Biochemist: The target is a DUF4303 domain-containing protein from Flavobacteriaceae, possibly just one domain of it, and the binder is a 94-residue minibinder.

The target's sequence is MTESKSKFDTEKLTEFAISKITEFAKEHPNETFYGFSIDASLLCLNSEEEFQKTLKYYREKFGGYETEEQITDLRQNTGDWEYQGFAEFDKNSGFDMEEYNEHYHEDEQFQLTSDYAKSMDLVVENLKKSGVFDLLKKTDDFYANQVEHNY

The starting binder is MSNKDYYVRTENGKLITQEEIEEIVEKVLEENDLEKYIRRVKYLGPSDSAKIIIIGPKKDFPKELLKEIAEKIKEELEKLGVDTDKGFFIRFYR

Modelled complex:
């Protein structure tokens, strides 16, 4: 094989994500979303409505969550999002899970400079350009990114 | 997309549900006096190559115990016949 084979097929990934976000938007017409993230192979969204439920639940269960820092940390952590993983990339959608797992979270530089990171950044940019997020009710400060995790 | 139908298949062909997996994880945490440091436990298993346990530790979780608790969770699942070496991941989201 004389050419590097793409482990993350951004065209296929973008097409898959557009399809899944479109389907999701139809299923959630009355929620207002503040963030989208690609988290590993997971597509993630969260709404203001679901964030407030989570915040209320955590305040009741653990106490705290009253400072701006604590609230922002909770708001932006995809692991606390109701719709974390509402869809997932796989081999058929162009995501090489074995390549991701080989380098997953163990190498901070890989998360910033890898073929994975570059590909997910491009997918996010392609999604923004597609207008697919316009199918959602969104906050004025809605954001879309790929997340970096530090364990 | 609904994640409520997630499960893992054991070597004997039994299905272990998302709720059962999450209960096992929570029990391991409780037995190790760590449940008070955990915000959330969630299992996502959309495919045989992506069986993912997500654990949300609070910032004051003893970081030195992350690897140990992950191994204990894997041990409990392996007792039930779950193959934790293939497409299986435990992720900590602080």
């Amino acid at each position: 094989m004389t050419e590097s084979k793409s482990k993350f097929d951004t065209e296929k990934l973008t097409e898959f994500a557009i399809s899944k976000i479109t389907e999701f938007a139809k299923e959630h017409p009355n929620e207002t979303f503040y963030g989208f993230s690609i988290d590993a192979s997971l597509l993630c969204l969260n709404s203001e409505e679901e964030f407030q439920k989570t915040l209320k639940y955590y305040r009741e269960k653990f106490g705290g969550y009253e400072t701006e820092e604590q609230i922002t940390d909770l708001r932006q952590n995809t692991g606390d999002w109701e719709y974390q993983g509402f869809a997932e990339f796989d081999k058929n959608s162009g995501f090489d899970m074995e390549e991701y797992n080989e380098h997953y979270h163990e190498d901070e530089q890989f998360q910033l400079t890898s073929d994975y990171a570059k590909s997910m950044d491009l997918v996010v940019e392609n999604l923004k350009k597609s207008g697919v997020f316009d199918l959602l009710k969104k906050t004025d400060d809605f954001y879309a990114n790929q997340v970096e995790h530090n364990y | 997309m609904s994640n409520k139908d997630y499960y893992v298949r054991t070597e004997n062909g039994k299905l272990i549900t998302q709720e059962e997996i999450e209960e096992i994880v929570e029990k391991v945490l409780e037995e190790n006096d760590l449940e008070k440091y955990i915000r959330r436990v969630k299992y996502l298993g959309p495919s045989d190559s992506a069986k993912i346990i997500i654990i949300g530790p609070k910032k004051d979780f003893p970081k030195e115990l992350l690897k140990e608790i992950a191994e204990k969770i894997k041990e409990e699942l392996e007792k039930l016949g779950v193959d934790t070496d293939k497409g299986f991941f435990i992720r900590f989201y602080r």

Where do they meet?

Structural biologist: At a site spanning the target's helices, strands and loops. It includes acidic residues such as Asp39, Asp73, Asp80 and Glu88, and aromatic ones such as Tyr58, Tyr104 and Tyr151. The structures and changes in binding we discuss are all computed, and none is measured.

Biochemist: Each mutant is compared with the best design so far, the incumbent. What does Tyr93→Gln do, in a loop near the binder's C-terminus?

Structural biologist: It is about even by the score, so the starting design stays. Tyrosine hydrogen-bonds to the target's Asp39 and lies against Gly79 and His149. Glutamine gives up Asp39 and Gly79 but hydrogen-bonds to Thr78 and His149, apparently a fair exchange.

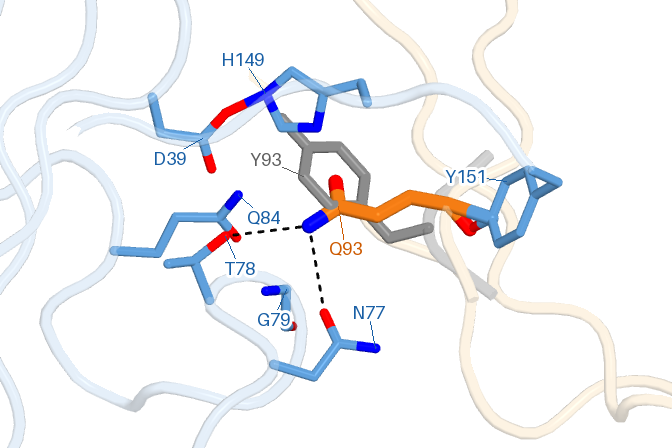
Tyr93→Gln near the target's Asp39, Thr78, Gly79 and His149, with the old side chain gray, the new one orange and target residues blue. Dashes in these pictures mark polar contacts in a single prediction; the discussion ignores those that don't recur across predictions.

Biochemist: And Arg39→Ser, in the binder's third strand?

Structural biologist: That is a predicted loss. Arginine rests against the target's Tyr58 and forms a salt bridge with Asp80. With serine, no reliable binding arrangement emerges, probably because it has neither the reach nor the charge.

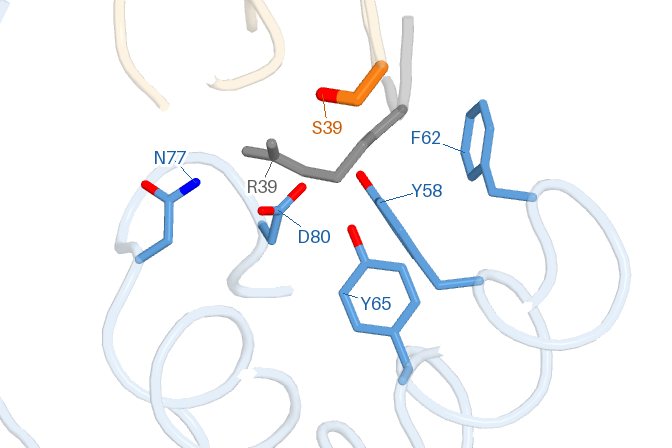
Arg39→Ser with the target's Tyr58, Phe62 and Asp80.

Biochemist: What about Lys42→Tyr, along the same strand?

Structural biologist: It is predicted to diminish binding. Lysine hydrogen-bonds to the target's backbone at Trp81 and to Gln84, whereas the mutant's placement is uncertain. A rigid ring may be unable to follow lysine's path to those partners.

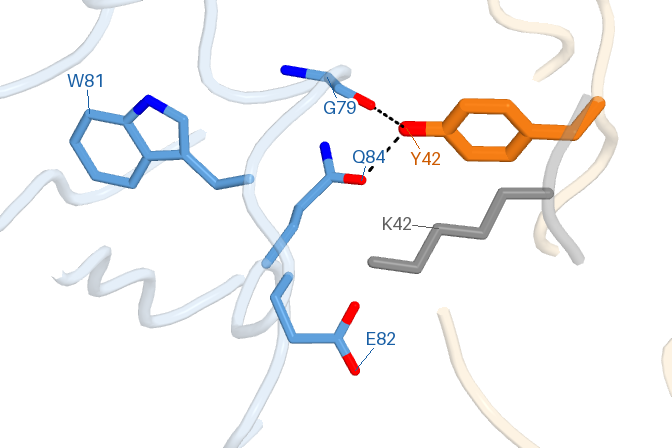
Lys42→Tyr beside the target's Trp81 and Gln84.

Biochemist: How does Ile38→Val fare, in the loop before that strand?

Structural biologist: Predicted binding is essentially unchanged. Either residue only grazes the target's Phe62, so the lost carbon seems to matter little. New contacts elsewhere, including a hydrogen bond from the binder's Tyr6 to the target's Glu88, bring no net benefit.

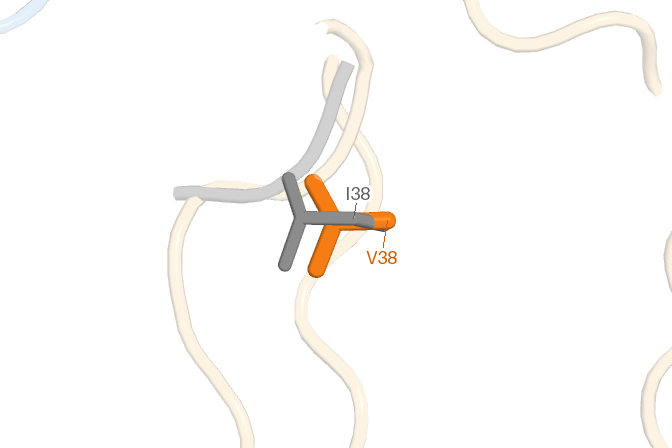
Ile38→Val, with no target residue near enough to be drawn.

Biochemist: Back in the third strand, what of Leu44→Ile?

Structural biologist: It ties with the incumbent by the score. Both isomers sit against the target's Leu42, which suggests this hydrophobic contact tolerates either branching pattern.

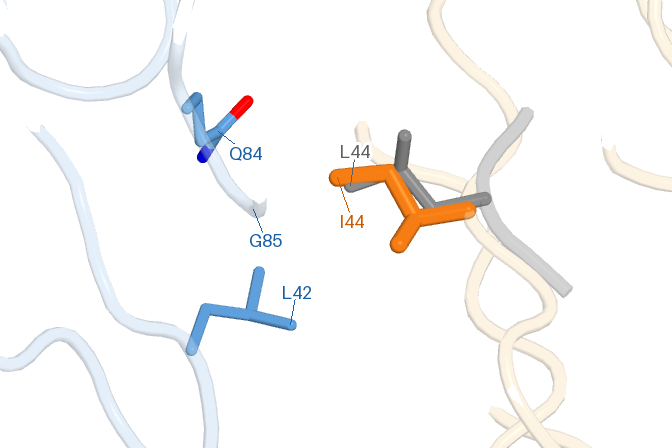
Leu44→Ile next to the target's Leu42 and Gln84.

Biochemist: And Arg94→Lys, at the binder's C-terminus?

Structural biologist: No real change is predicted. The hydrogen bond to the target's Asn77 comes from the binder's backbone, so lysine keeps it.

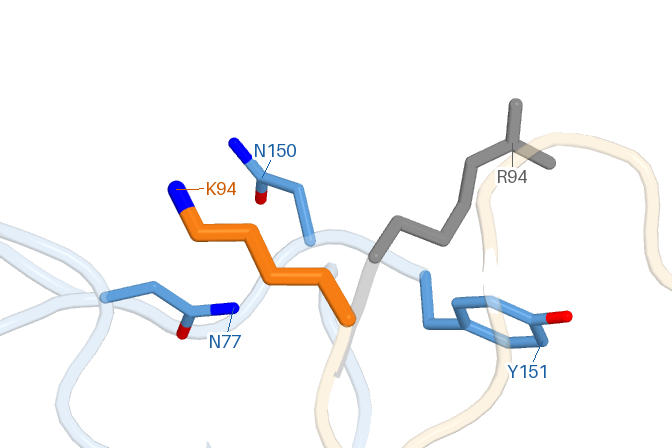
Arg94→Lys near the target's Asn77 and Tyr151.

Biochemist: What happens with Phe89→Trp, in the fifth strand?

Structural biologist: It is expected neither to help nor to hurt. Phenylalanine leans on the target's Asn101, and tryptophan reaches Met97 as well. There seems to be room for a larger ring, but no reward.

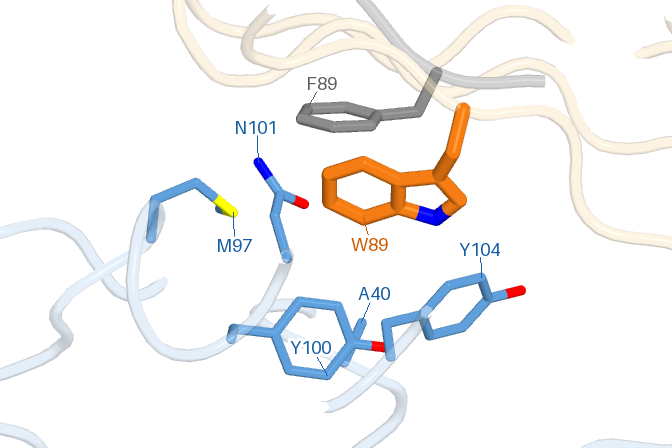
Phe89→Trp among the target's Met97, Tyr100, Asn101 and Tyr104.

Biochemist: And Arg91→Met, also in that strand?

Structural biologist: The mutant is inferior by the score. Arginine only brushes the target's Asp39, Ala40, Tyr100, Asn101 and Tyr104, yet with methionine the complex cannot be modelled with confidence. Such light contacts hardly explain it, though losing a positive charge near the target's Asp39 may contribute.

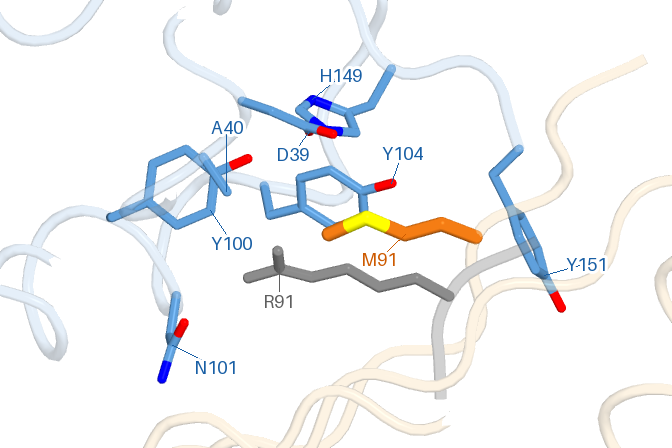
Arg91→Met with the target's Asp39, Tyr104 and His149.

Biochemist: Returning to binder position 93, what does Tyr93→Pro do?

Structural biologist: It is predicted to bind more weakly, with no dependable docking geometry. Glutamine shows that the ring is dispensable, but proline lacks a polar side chain for the target's Asp39, Thr78 or His149, and it constrains the backbone. Either could be responsible.

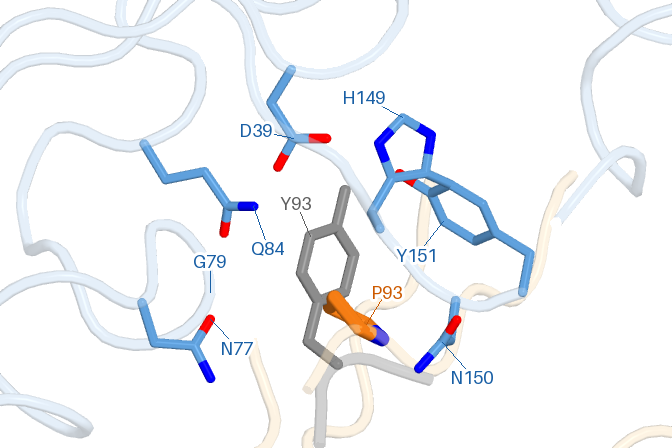
Tyr93→Pro near the target's Asp39, Gly79 and His149.

Biochemist: How about Arg39→Lys in the binder?

Structural biologist: It comes out level by the score. Lysine keeps the salt bridge to the target's Asp80 but loses Tyr58, while contacts elsewhere reshuffle. Taken with the serine result, this suggests that a long, positive side chain is what counts.

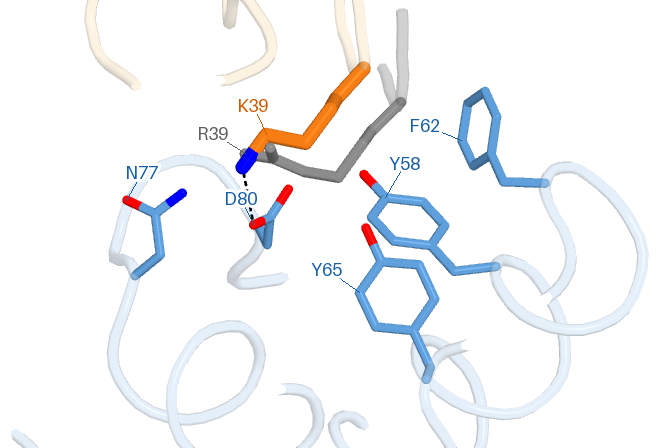
Arg39→Lys with the target's Tyr58 and Asp80.

Biochemist: And the binder's Lys42→His?

Structural biologist: That is expected to hurt. As with tyrosine, the model finds no convincing fit to replace lysine's bonds with the target's Trp81 and Gln84. Both rings probably lack the flexible reach and steady charge of lysine.

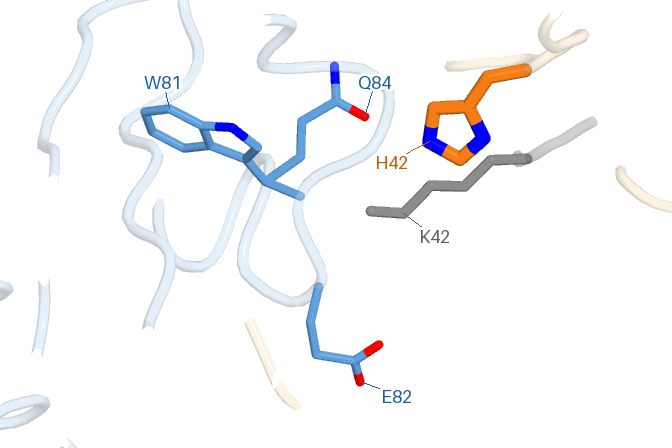
Lys42→His beside the target's Trp81 and Gln84.

Biochemist: What does Gly56→Val do, in the binder's fourth strand?

Structural biologist: It gives a large predicted gain and becomes the incumbent. Glycine makes no lasting contact, while valine settles against the target's Gly79. The binder's Arg39 also gains a hydrogen bond to Tyr65, a salt bridge to Asp73 and contact with Leu74, although the binder's Arg40 and Phe92 lose some packing. Valine plausibly fills the space beside the target's glycine and steadies the strand, as β-branched residues often do.

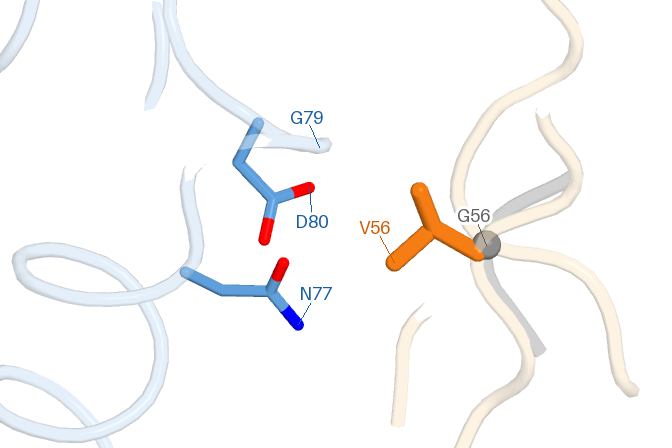
Gly56→Val near the target's Asn77, Gly79 and Asp80.

Biochemist: From that incumbent, what about Val56→Pro?

Structural biologist: It is inferior by the score, so valine stays. Proline merely skims the target's Asn77, Gly79 and Asp80, and the binder's Arg39 loses its bond to Tyr65. Lacking a backbone NH, proline probably suits the strand poorly too.

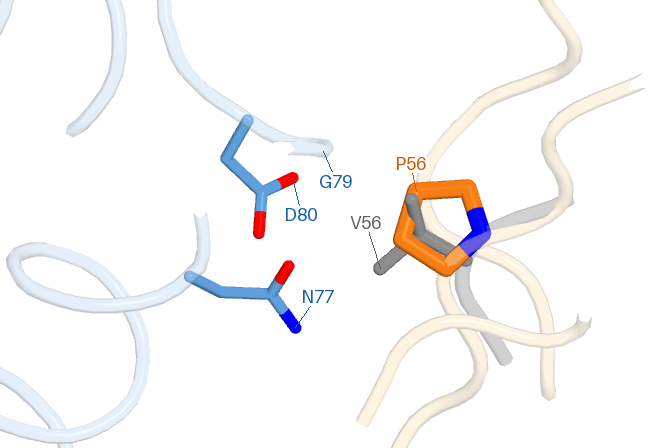
Val56→Pro near the target's Asn77, Gly79 and Asp80.

Biochemist: And Ser47→Asp, in the loop after the binder's third strand?

Structural biologist: It is predicted to boost binding greatly, and joins Val56 in the incumbent. Neither serine nor aspartate holds a steady contact with the target, so direct contacts don't explain it. Elsewhere, the binder's Arg40 gains packing and a backbone bond at the target's Gly79, plus a hydrogen bond to Gln84. The binder's Lys42 loses Gln84, and its Lys58 loses Phe62. Aspartate may shape the loop and so shift how the binder sits.

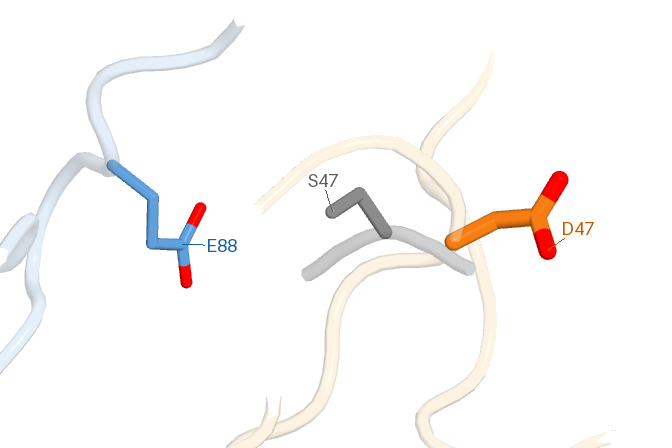
Ser47→Asp with the target's Glu88.

Biochemist: With both substitutions in place, what does Phe89→Ala do?

Structural biologist: It brings a large predicted loss and is not kept. In this incumbent, the ring nestles among the target's Met97, Tyr100, Asn101 and Tyr104, while alanine scarcely reaches Asn101. The binder's Ser49 also loses its bond to the backbone of the target's Phe89. Since tryptophan is tolerated in the starting design, this patch appears to need bulk.

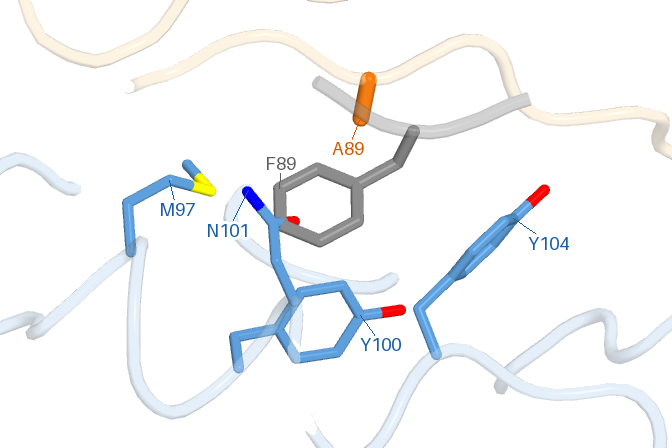
Phe89→Ala among the target's Met97, Tyr100, Asn101 and Tyr104.

Biochemist: Which design is best overall?

Structural biologist: The one carrying Gly56→Val and Ser47→Asp. It is far superior to the start by the score, and its interface is predicted with confidence.

Its sequence is MSNKDYYVRTENGKLITQEEIEEIVEKVLEENDLEKYIRRVKYLGPDDSAKIIIIVPKKDFPKELLKEIAEKIKEELEKLGVDTDKGFFIRFYR

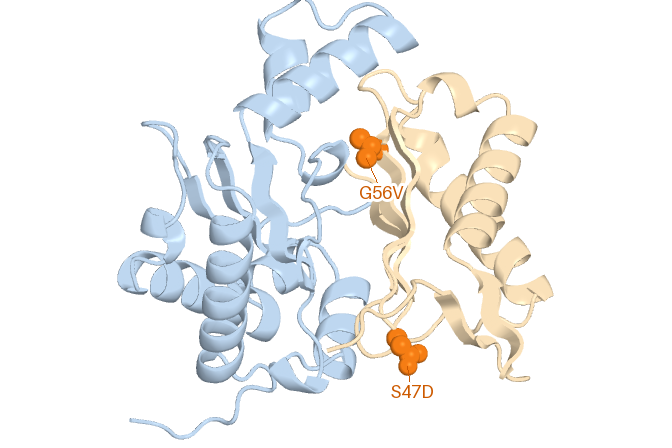
The final complex, with the target pale blue, the binder pale orange and the side chains that differ from the start as orange spheres.

Biochemist: So what does this target want from a binder?

Structural biologist: The predictions favor long, positive side chains along the binder's strands. Position 39 takes arginine or lysine for the target's Asp80. Arg91 is worth keeping, and in the final model it forms salt bridges with the target's Asp39 and Glu148. Lysine is preferred at 42, though Arg40 ends up making the bond to the target's Gln84.

They also favor valine at binder position 56 against the target's Gly79, a large aromatic at 89 for the patch from Met97 to Tyr104, and tyrosine or glutamine at 93 beside His149. Aspartate is favored at 47, apparently indirectly, while positions 38, 44 and 94 accept conservative substitutions. What they disfavor in the binder is serine at 39, tyrosine or histidine at 42, alanine at 89, methionine at 91, and proline at 56 or 93.